# Minibinder variants against a DUF7698 domain-containing protein

The target was a DUF7698 domain-containing protein, of which this sequence may cover a single domain: MKKDIFAETYAQVQELKKAYDAAADEAGKEKARAGYHALMEGIEGLGAAACRIWREYETAMENGNARLDISEVVWEKDVESLISCMRENGISEFTFSSGWSSAVETAWLFTQNGCEVAGMAEVNGGMNHFAGEREKKHGYLFRVK

The site lay mostly on helices, where hydrophobic side chains sat among charged ones.

The starting binder had 63 residues: NNLSPSERFDLAWKEVKRRFFASPDKSKEGMIRILAEVSAELGLSEREYAYVYKFRARFYFKL

Co-folded model of the target and the binder:
Amino acid sequence: MKKDIFAETYAQVQELKKAYDAAADEAGKEKARAGYHALMEGIEGLGAAACRIWREYETAMENGNARLDISEVVWEKDVESLISCMRENGISEFTFSSGWSSAVETAWLFTQNGCEVAGMAEVNGGMNHFAGEREKKHGYLFRVK
Amino acid sequence: NNLSPSERFDLAWKEVKRRFFASPDKSKEGMIRILAEVSAELGLSEREYAYVYKFRARFYFKL
């Protein structure tokens, strides 16, 4: 069984942020920071695709989504490595909510790289600074095989 | 200037990390200064600078 390293990393990051904020002195803050950087080096060691996934994963969680959301462009040359990284690291589902003109072609490429379209899903977007509310949008729901 | 955009991005980020780990200043301000210095030395455009910040530095330096 493959572990979702991004969900595990996110949980550990939340604990490290808590420890950082609660630290009584600089030594405590430095310890939390060192732990955080070790986690980030771990992600970087998995390659560029993992770094892209981590950025999108963290953003998705900050927006209140239940799963990874790929919210921006995915270039044709990067599709295979992105999906392979998800498969190898325990991500079995994601939403694709991109507003780029390439979005339909990219979704097609996902299906050519072992993903299935499972339907459509609501996705939380970023905070609307003027309305004080989170943007609501939609995306394709993919299963990674 | 024989480097592809991808190669320039990787070089910039590798150098930023190298300087950060060597630096006694671990603050976010110190990291941004290092990023600005490396960007200037490598001749990064504003778009390239923003890309390094957005896709690497921003998440790496949350703490």
């Amino acid at each position: 069984m493959k572990k979702d390293i991004f969900a595990e990393t996110y949980a550990q990051v939340q604990e490290l942020k808590k420890a950082y904020d609660a630290a009584a002195d600089e030594a405590g803050k430095e310890k939390a920071r060192a732990g955080y950087h070790a986690l980030m080096e771990g992600i970087e060691g998995l390659g560029a695709a993992a770094c892209r996934i981590w950025r999108e994963y963290e953003t998705a969680m900050e927006n209140g989504n239940a799963r990874l959301d790929i919210s921006e462009v995915v270039w044709e040359k990067d599709v295979e490595s992105l999906i392979s990284c998800m498969r190898e690291n325990g991500i079995s589902e994601f939403t694709f909510s991109s507003g780029w003109s390439s979005a339909v072609e990219t979704a097609w490429l996902f299906t050519q790289n072992g993903c299935e379209v499972a339907g459509m899903a609501e996705v939380n977007g970023g905070m609307n600074h003027f309305a004080g509310e989170r943007e609501k949008k939609h995306g394709y729901l993919f299963r990674v095989k | 200037n024989n480097l592809s955009p991808s190669e320039r991005f990787d070089l910039a980020w590798k150098e930023v990390k190298r300087r950060f780990f060597a630096s006694p200043d671990k603050s976010k301000e110190g990291m941004i200064r290092i990023l600005a210095e490396v960007s200037a030395e490598l001749g990064l455009s504003e778009r390239e600078y923003a890309y390094v910040y957005k896709f690497r530095a921003r998440f790496y330096f949350k703490l």

All structures and binding changes were computed, and none was measured experimentally. Each round mutated the template, meaning the best design so far, and was compared with it.

## 1. Lys26 to Gln

Lys26, in a binder loop, rested against target Arg33. With Gln there, the design was predicted to bind worse, and the template was kept. The variant could not be placed reliably, so the cause was unclear, though the length or charge of Lys may have mattered.

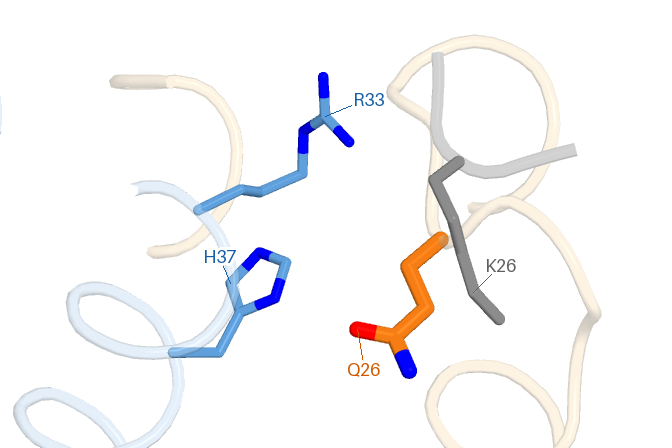
Lys26 to Gln near target Arg33 and His37, with the old side chain gray, the new one orange and target residues blue. Only one of the repeated predictions is pictured each time, with dashes for its possible hydrogen bonds; the text goes by what most predictions agree on, which may be fewer bonds.

## 2. Phe59 to Glu

Phe59, in binder helix 3, made a backbone hydrogen bond to target Tyr36. Predicted binding was far worse with Glu, and the mutation was dropped. No dependable complex emerged. A carboxylate probably suited the nonpolar surroundings of target Met40, Cys51 and Trp54 poorly.

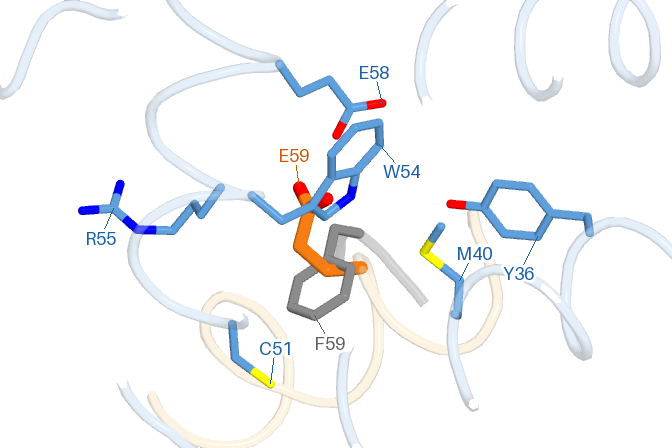
Phe59 to Glu, overlaid on the earlier pose, near target Tyr36, Met40, Cys51 and Trp54.

## 3. Leu63 to Asp

The binder's last residue, Leu63, nestled among target Leu16, Lys17, Tyr20, Arg33 and Tyr36, with a backbone hydrogen bond to Arg33. The Asp variant was predicted to bind far worse and was set aside. Its placement was uncertain, but burying a charge in this largely hydrophobic pocket would likely be costly.

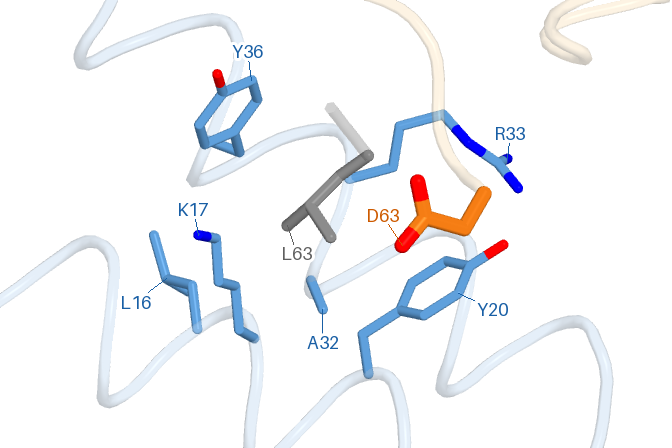
Leu63 to Asp, overlaid on the earlier pose, among target Leu16, Tyr20, Arg33 and Tyr36.

## 4. Phe9 to Thr

Phe9, in binder helix 1, had no consistent contact with the target. The Thr variant was predicted to bind better and became the template.

Thr9 only grazed target Trp75, but binder Pro5 and Ser6 now lay against that ring, and binder Ser4 reached target Lys77. Removing a bulky side chain may have let the start of the helix settle closer. Meanwhile, binder Lys26 lost target Arg33, and binder Tyr60 lost its packing with target His37 and Met40.

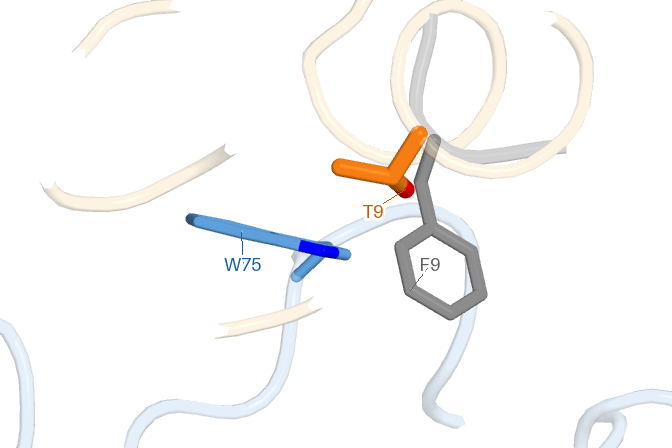
Phe9 to Thr beside target Trp75, with the old binder overlaid on the new pose.

## 5. Ser6 to Pro, Tyr51 to Trp, Arg56 to Lys and Leu63 to Phe

Binder Ser6 and Tyr51, in helices 1 and 3, touched target Trp75, and Ser6 hydrogen-bonded to target Asp78. Arg56, in binder helix 3, formed a salt bridge with target Glu44 and lay along target Ala48 and Cys51, while Leu63 filled its pocket. Together the mutations gave far worse predicted binding, and none was kept.

Pro6 lost the hydrogen bond, Trp51 shifted to target Val73, and Lys56 had no lasting contact. Phe63 stayed in the pocket and added target Ala32. The lost polar bonds were a plausible cause, but no mutation was isolated.

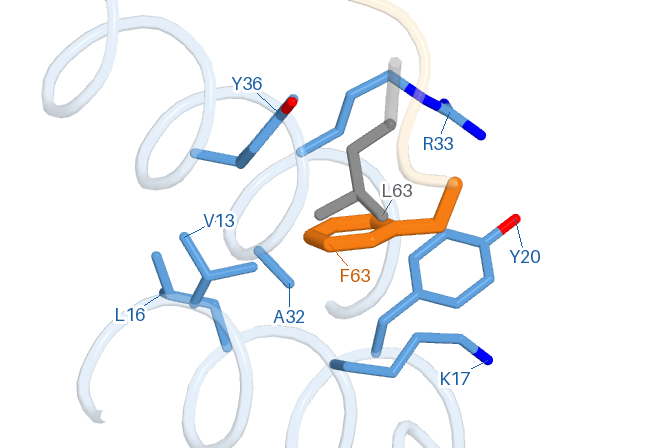
Leu63 to Phe among target Leu16, Tyr20, Ala32, Arg33 and Tyr36.

## 6. Phe61 to Leu

Phe61, in the binder's terminal loop, had no regular partner on the target. Leu was predicted to make the design bind worse, so the template stood. It found no partner either, and the contacts did not explain the result.

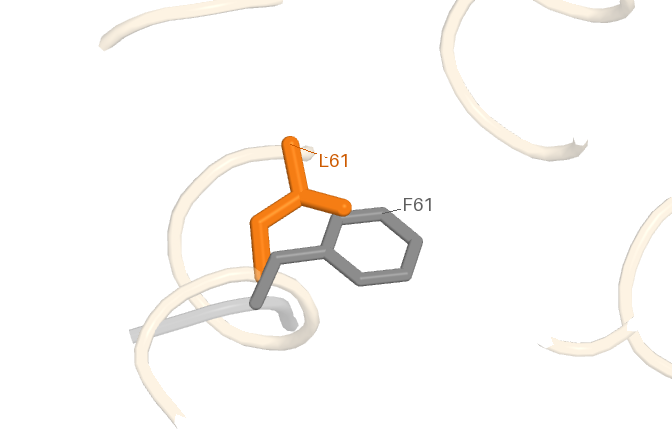
Phe61 to Leu, with no target residue close enough to draw.

## 7. Glu48 to Phe

Glu48, in binder helix 3, made no sustained target contact. The Phe variant was modelled as binding far worse and was discarded. With no reliable complex to inspect, the reason remained open.

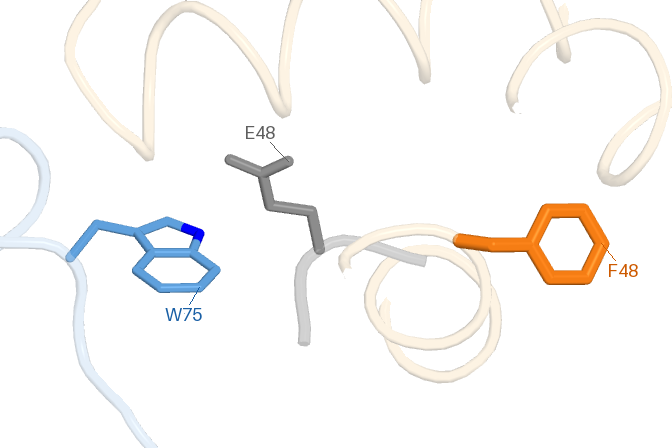
Glu48 to Phe, overlaid on the earlier pose, near target Trp75.

## 8. Glu46 to Tyr

Glu46, also in binder helix 3, likewise lacked a consistent target contact. Predicted binding was better with Tyr, which entered the template. Tyr46 formed no stable contact itself, but binder Thr9 gained a hydrogen bond to target Trp75, suggesting an indirect effect.

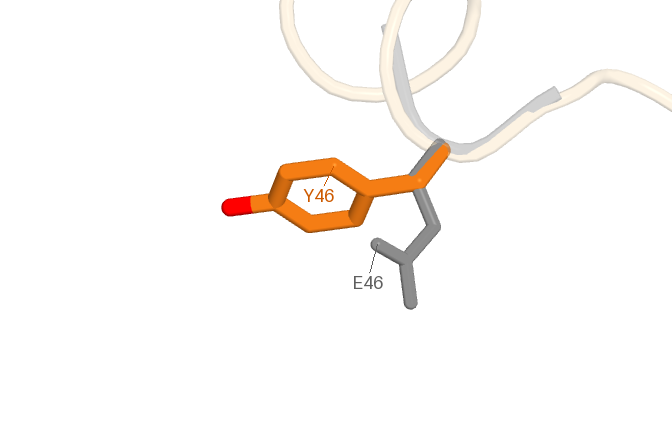
Glu46 to Tyr, with no target residue within drawing range.

## 9. Arg56 to Tyr

Binder Arg56 paired with target Glu44 and lay against target Ala48 and Cys51. The design with Tyr was predicted to bind far worse, and Arg stayed. Only the Cys51 contact survived. Since Lys had also lost the salt bridge in round 5, the position probably needed both the charge and the reach of Arg.

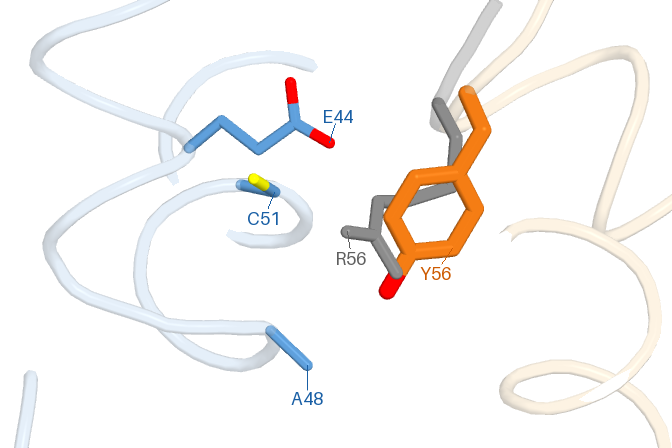
Arg56 to Tyr beside target Glu44, Ala48 and Cys51.

## 10. Ser6 to Val and Leu63 to Asp

Binder Ser6 touched target Trp75 and hydrogen-bonded to target Asp78, while binder Leu63 occupied the pocket by target Tyr20 and Tyr36. The double mutant, predicted to bind far worse, was dropped. It could not be positioned with confidence. Asp63 alone had done similar harm in round 3, so the effect of Val6 was unknown.

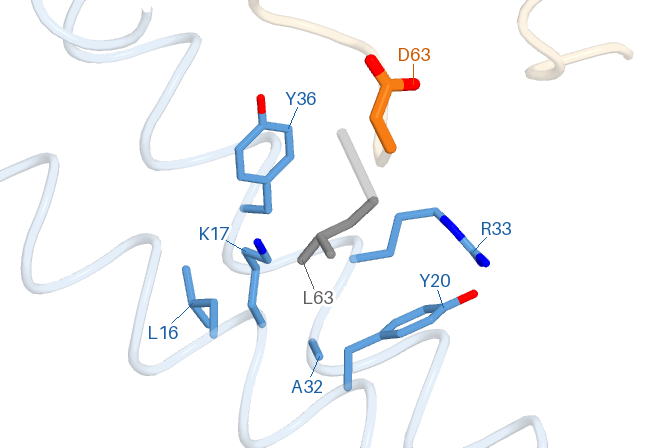
Leu63 to Asp, overlaid on the earlier pose, near target Leu16, Lys17, Tyr20 and Tyr36.

## 11. Lys17 to Phe and Lys54 to Tyr

Lys17, in binder helix 1, formed salt bridges with target Glu41 and Glu44, and Lys54, in binder helix 3, formed one with target Glu72. Replacing both made predicted binding far worse, and the template was unchanged. No trustworthy complex resulted. Removing positive partners from three acidic residues was a likely cause, although the two mutations could not be separated.

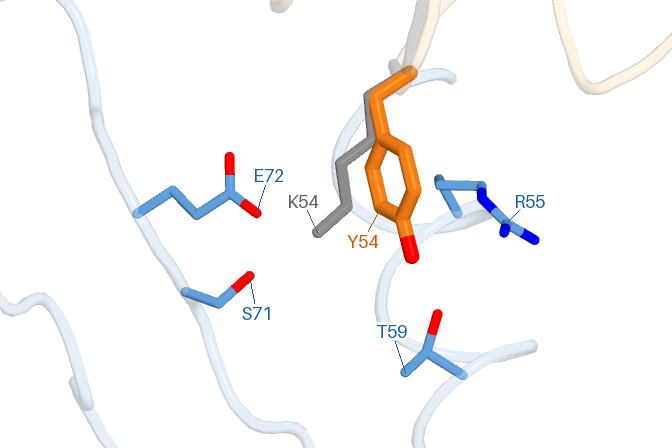
Lys54 to Tyr, overlaid on the earlier pose, near target Arg55, Ser71 and Glu72.

## 12. Phe59 to Met and Leu63 to Pro

Binder Phe59 sat against target Met40, Cys51 and Trp54, with its backbone bond to target Tyr36, and binder Leu63 still filled its pocket. This variant was predicted to bind better, and both mutations were carried forward.

Met59 kept the contacts of Phe and added target Ile43, Glu44 and Arg55, whereas Pro63 merely brushed target Tyr36. Binder Ser6 traded target Trp75 and Asp78 for Lys77. Flexible Met may have fitted well enough to offset the losses, but it was not tested alone. Because vacating the pocket was tolerated here, the trouble with Asp63 had probably involved its charge.

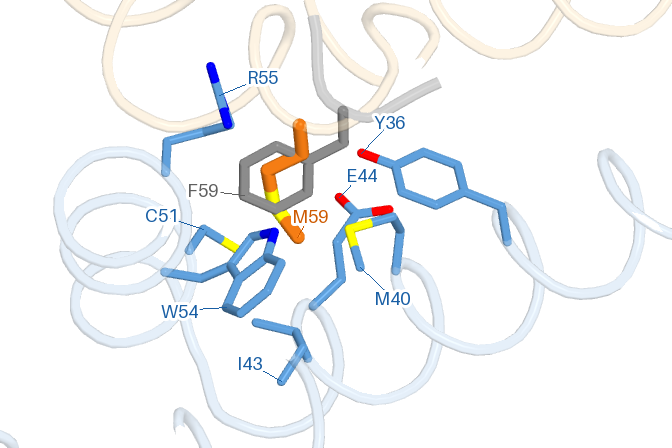
Phe59 to Met among target Tyr36, Met40, Ile43, Cys51 and Trp54.

## 13. Thr9 to Trp, Phe20 to Thr, Glu48 to Tyr and Met59 to Glu

Binder Thr9 and Glu48 both touched target Trp75 by now. Phe20, in binder helix 1, leaned on target His37, and binder Met59 filled the patch around target Met40. The combination was predicted to bind far worse and was not retained.

Its position on the target was unresolved. Glu59 and an aromatic residue at 48 echoed rounds 2 and 7, and Trp9 restored the bulk removed in round 4, so several mutations could have contributed.

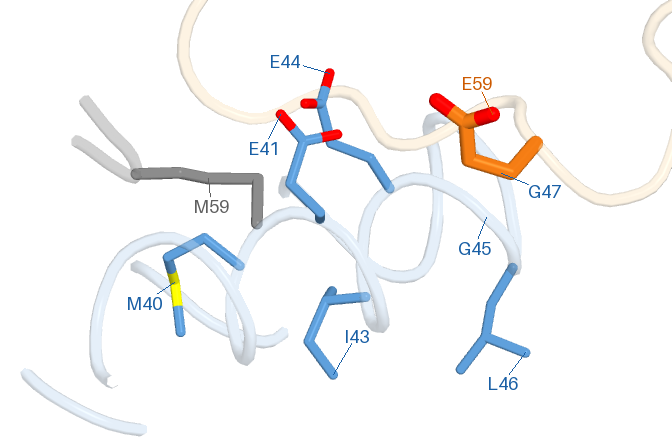
Met59 to Glu, overlaid on the earlier pose, near target Met40, Glu41, Ile43 and Glu44.

## 14. Tyr49 to Leu

Tyr49, in binder helix 3, had no persistent target contact. Predicted binding became far worse with Leu, so Tyr remained. The variant had no reliable placement, and contacts offered no explanation. The ring may have supported the binder's own fold.

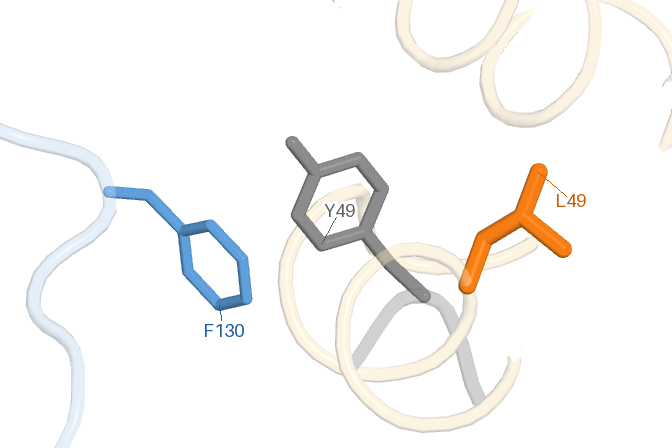
Tyr49 to Leu, overlaid on the earlier pose, near target Phe130.

## 15. Phe21 to Leu, Arg58 to Pro, Phe61 to Leu and Pro63 to Leu

Phe21, in binder helix 1, touched target His37. Arg58, in binder helix 3, had a salt bridge to target Glu56 and a backbone bond to target Arg55, but sat near the positive charges of target Arg52 and Arg55. Binder Phe61 had no regular partner, and Pro63 skimmed target Tyr36. The variant was predicted to bind better and became the template.

Leu21 kept the His37 contact, and Pro58 rested on Arg55 without the former polar bonds. Leu61 gained a backbone hydrogen bond to target Tyr36, Leu63 refilled its pocket, and binder Ser6 regained target Trp75 and Asp78. Less charge repulsion and restored packing were plausible reasons. No single mutation could be credited, and Leu61 alone had been unfavorable in round 6.

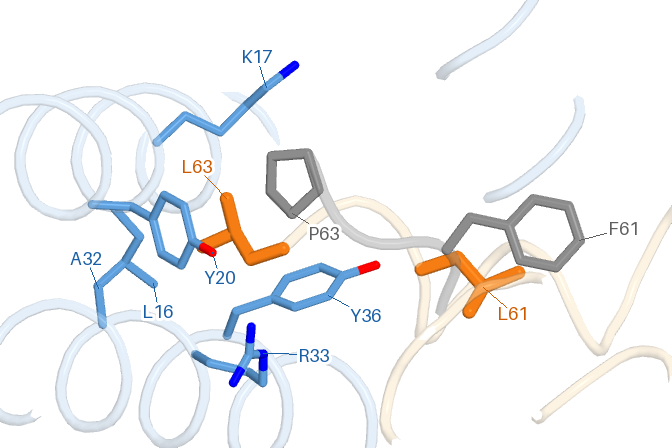
Pro63 to Leu and Phe61 to Leu near target Leu16, Tyr20, Arg33 and Tyr36, with the old binder overlaid on the new pose.

## 16. Tyr46 to Phe

Binder Tyr46 was now in marginal contact with target Trp100. The Phe variant was predicted to bind about the same, and the template was kept. Phe46 had no lasting contact, suggesting that neither the hydroxyl nor that light touch mattered much.

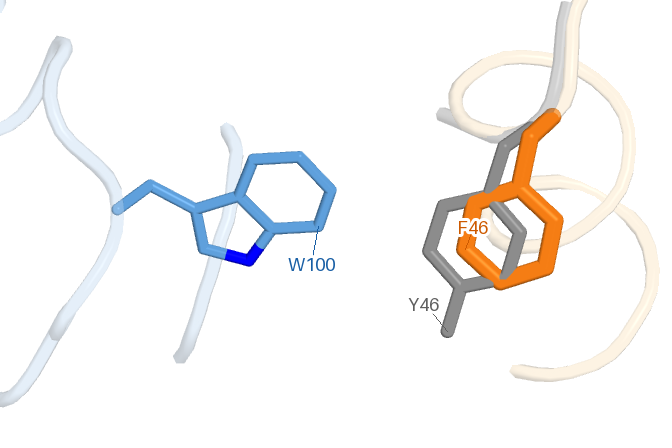
Tyr46 to Phe near target Trp100.

## The final design

The best design came from round 15 and was predicted to bind far better than the start. It carried Thr9, Leu21, Tyr46, Pro58, Met59 and Leu61, with the original Leu63 restored.

Final sequence: NNLSPSERTDLAWKEVKRRFLASPDKSKEGMIRILAEVSAELGLSYREYAYVYKFRAPMYLKL

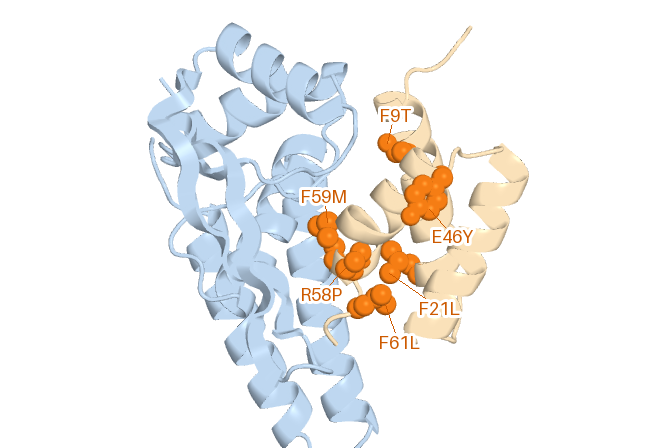
The final complex, with the target pale blue, the binder pale orange and side chains differing from the start as orange spheres.

## What the predictions favored

The predictions favored hydrophobic side chains near the binder's C terminus: Met59 against target Met40, Ile43, Cys51 and Trp54, and Leu63 among target Leu16, Tyr20 and Tyr36. Binder Tyr60 and Trp13, never varied, added packing and hydrogen bonds around target Glu41 and Glu44.

Long, positive side chains suited the target's glutamates. The evidence was clearest for binder Arg56 opposite Glu44, while binder Lys17 and Lys54 were tested only together. Near target Trp75 and Asp78, the best design used the small hydroxyl-bearing Ser6 and Thr9, and beside target Arg52 and Arg55 it placed the uncharged Pro58.

The predictions argued against acidic residues at binder positions 59 and 63, aromatic ones at 9, 48 and 56, and Leu at 49. They preferred an aromatic residue to Glu at 46, a reminder that positions with little direct target contact could still matter.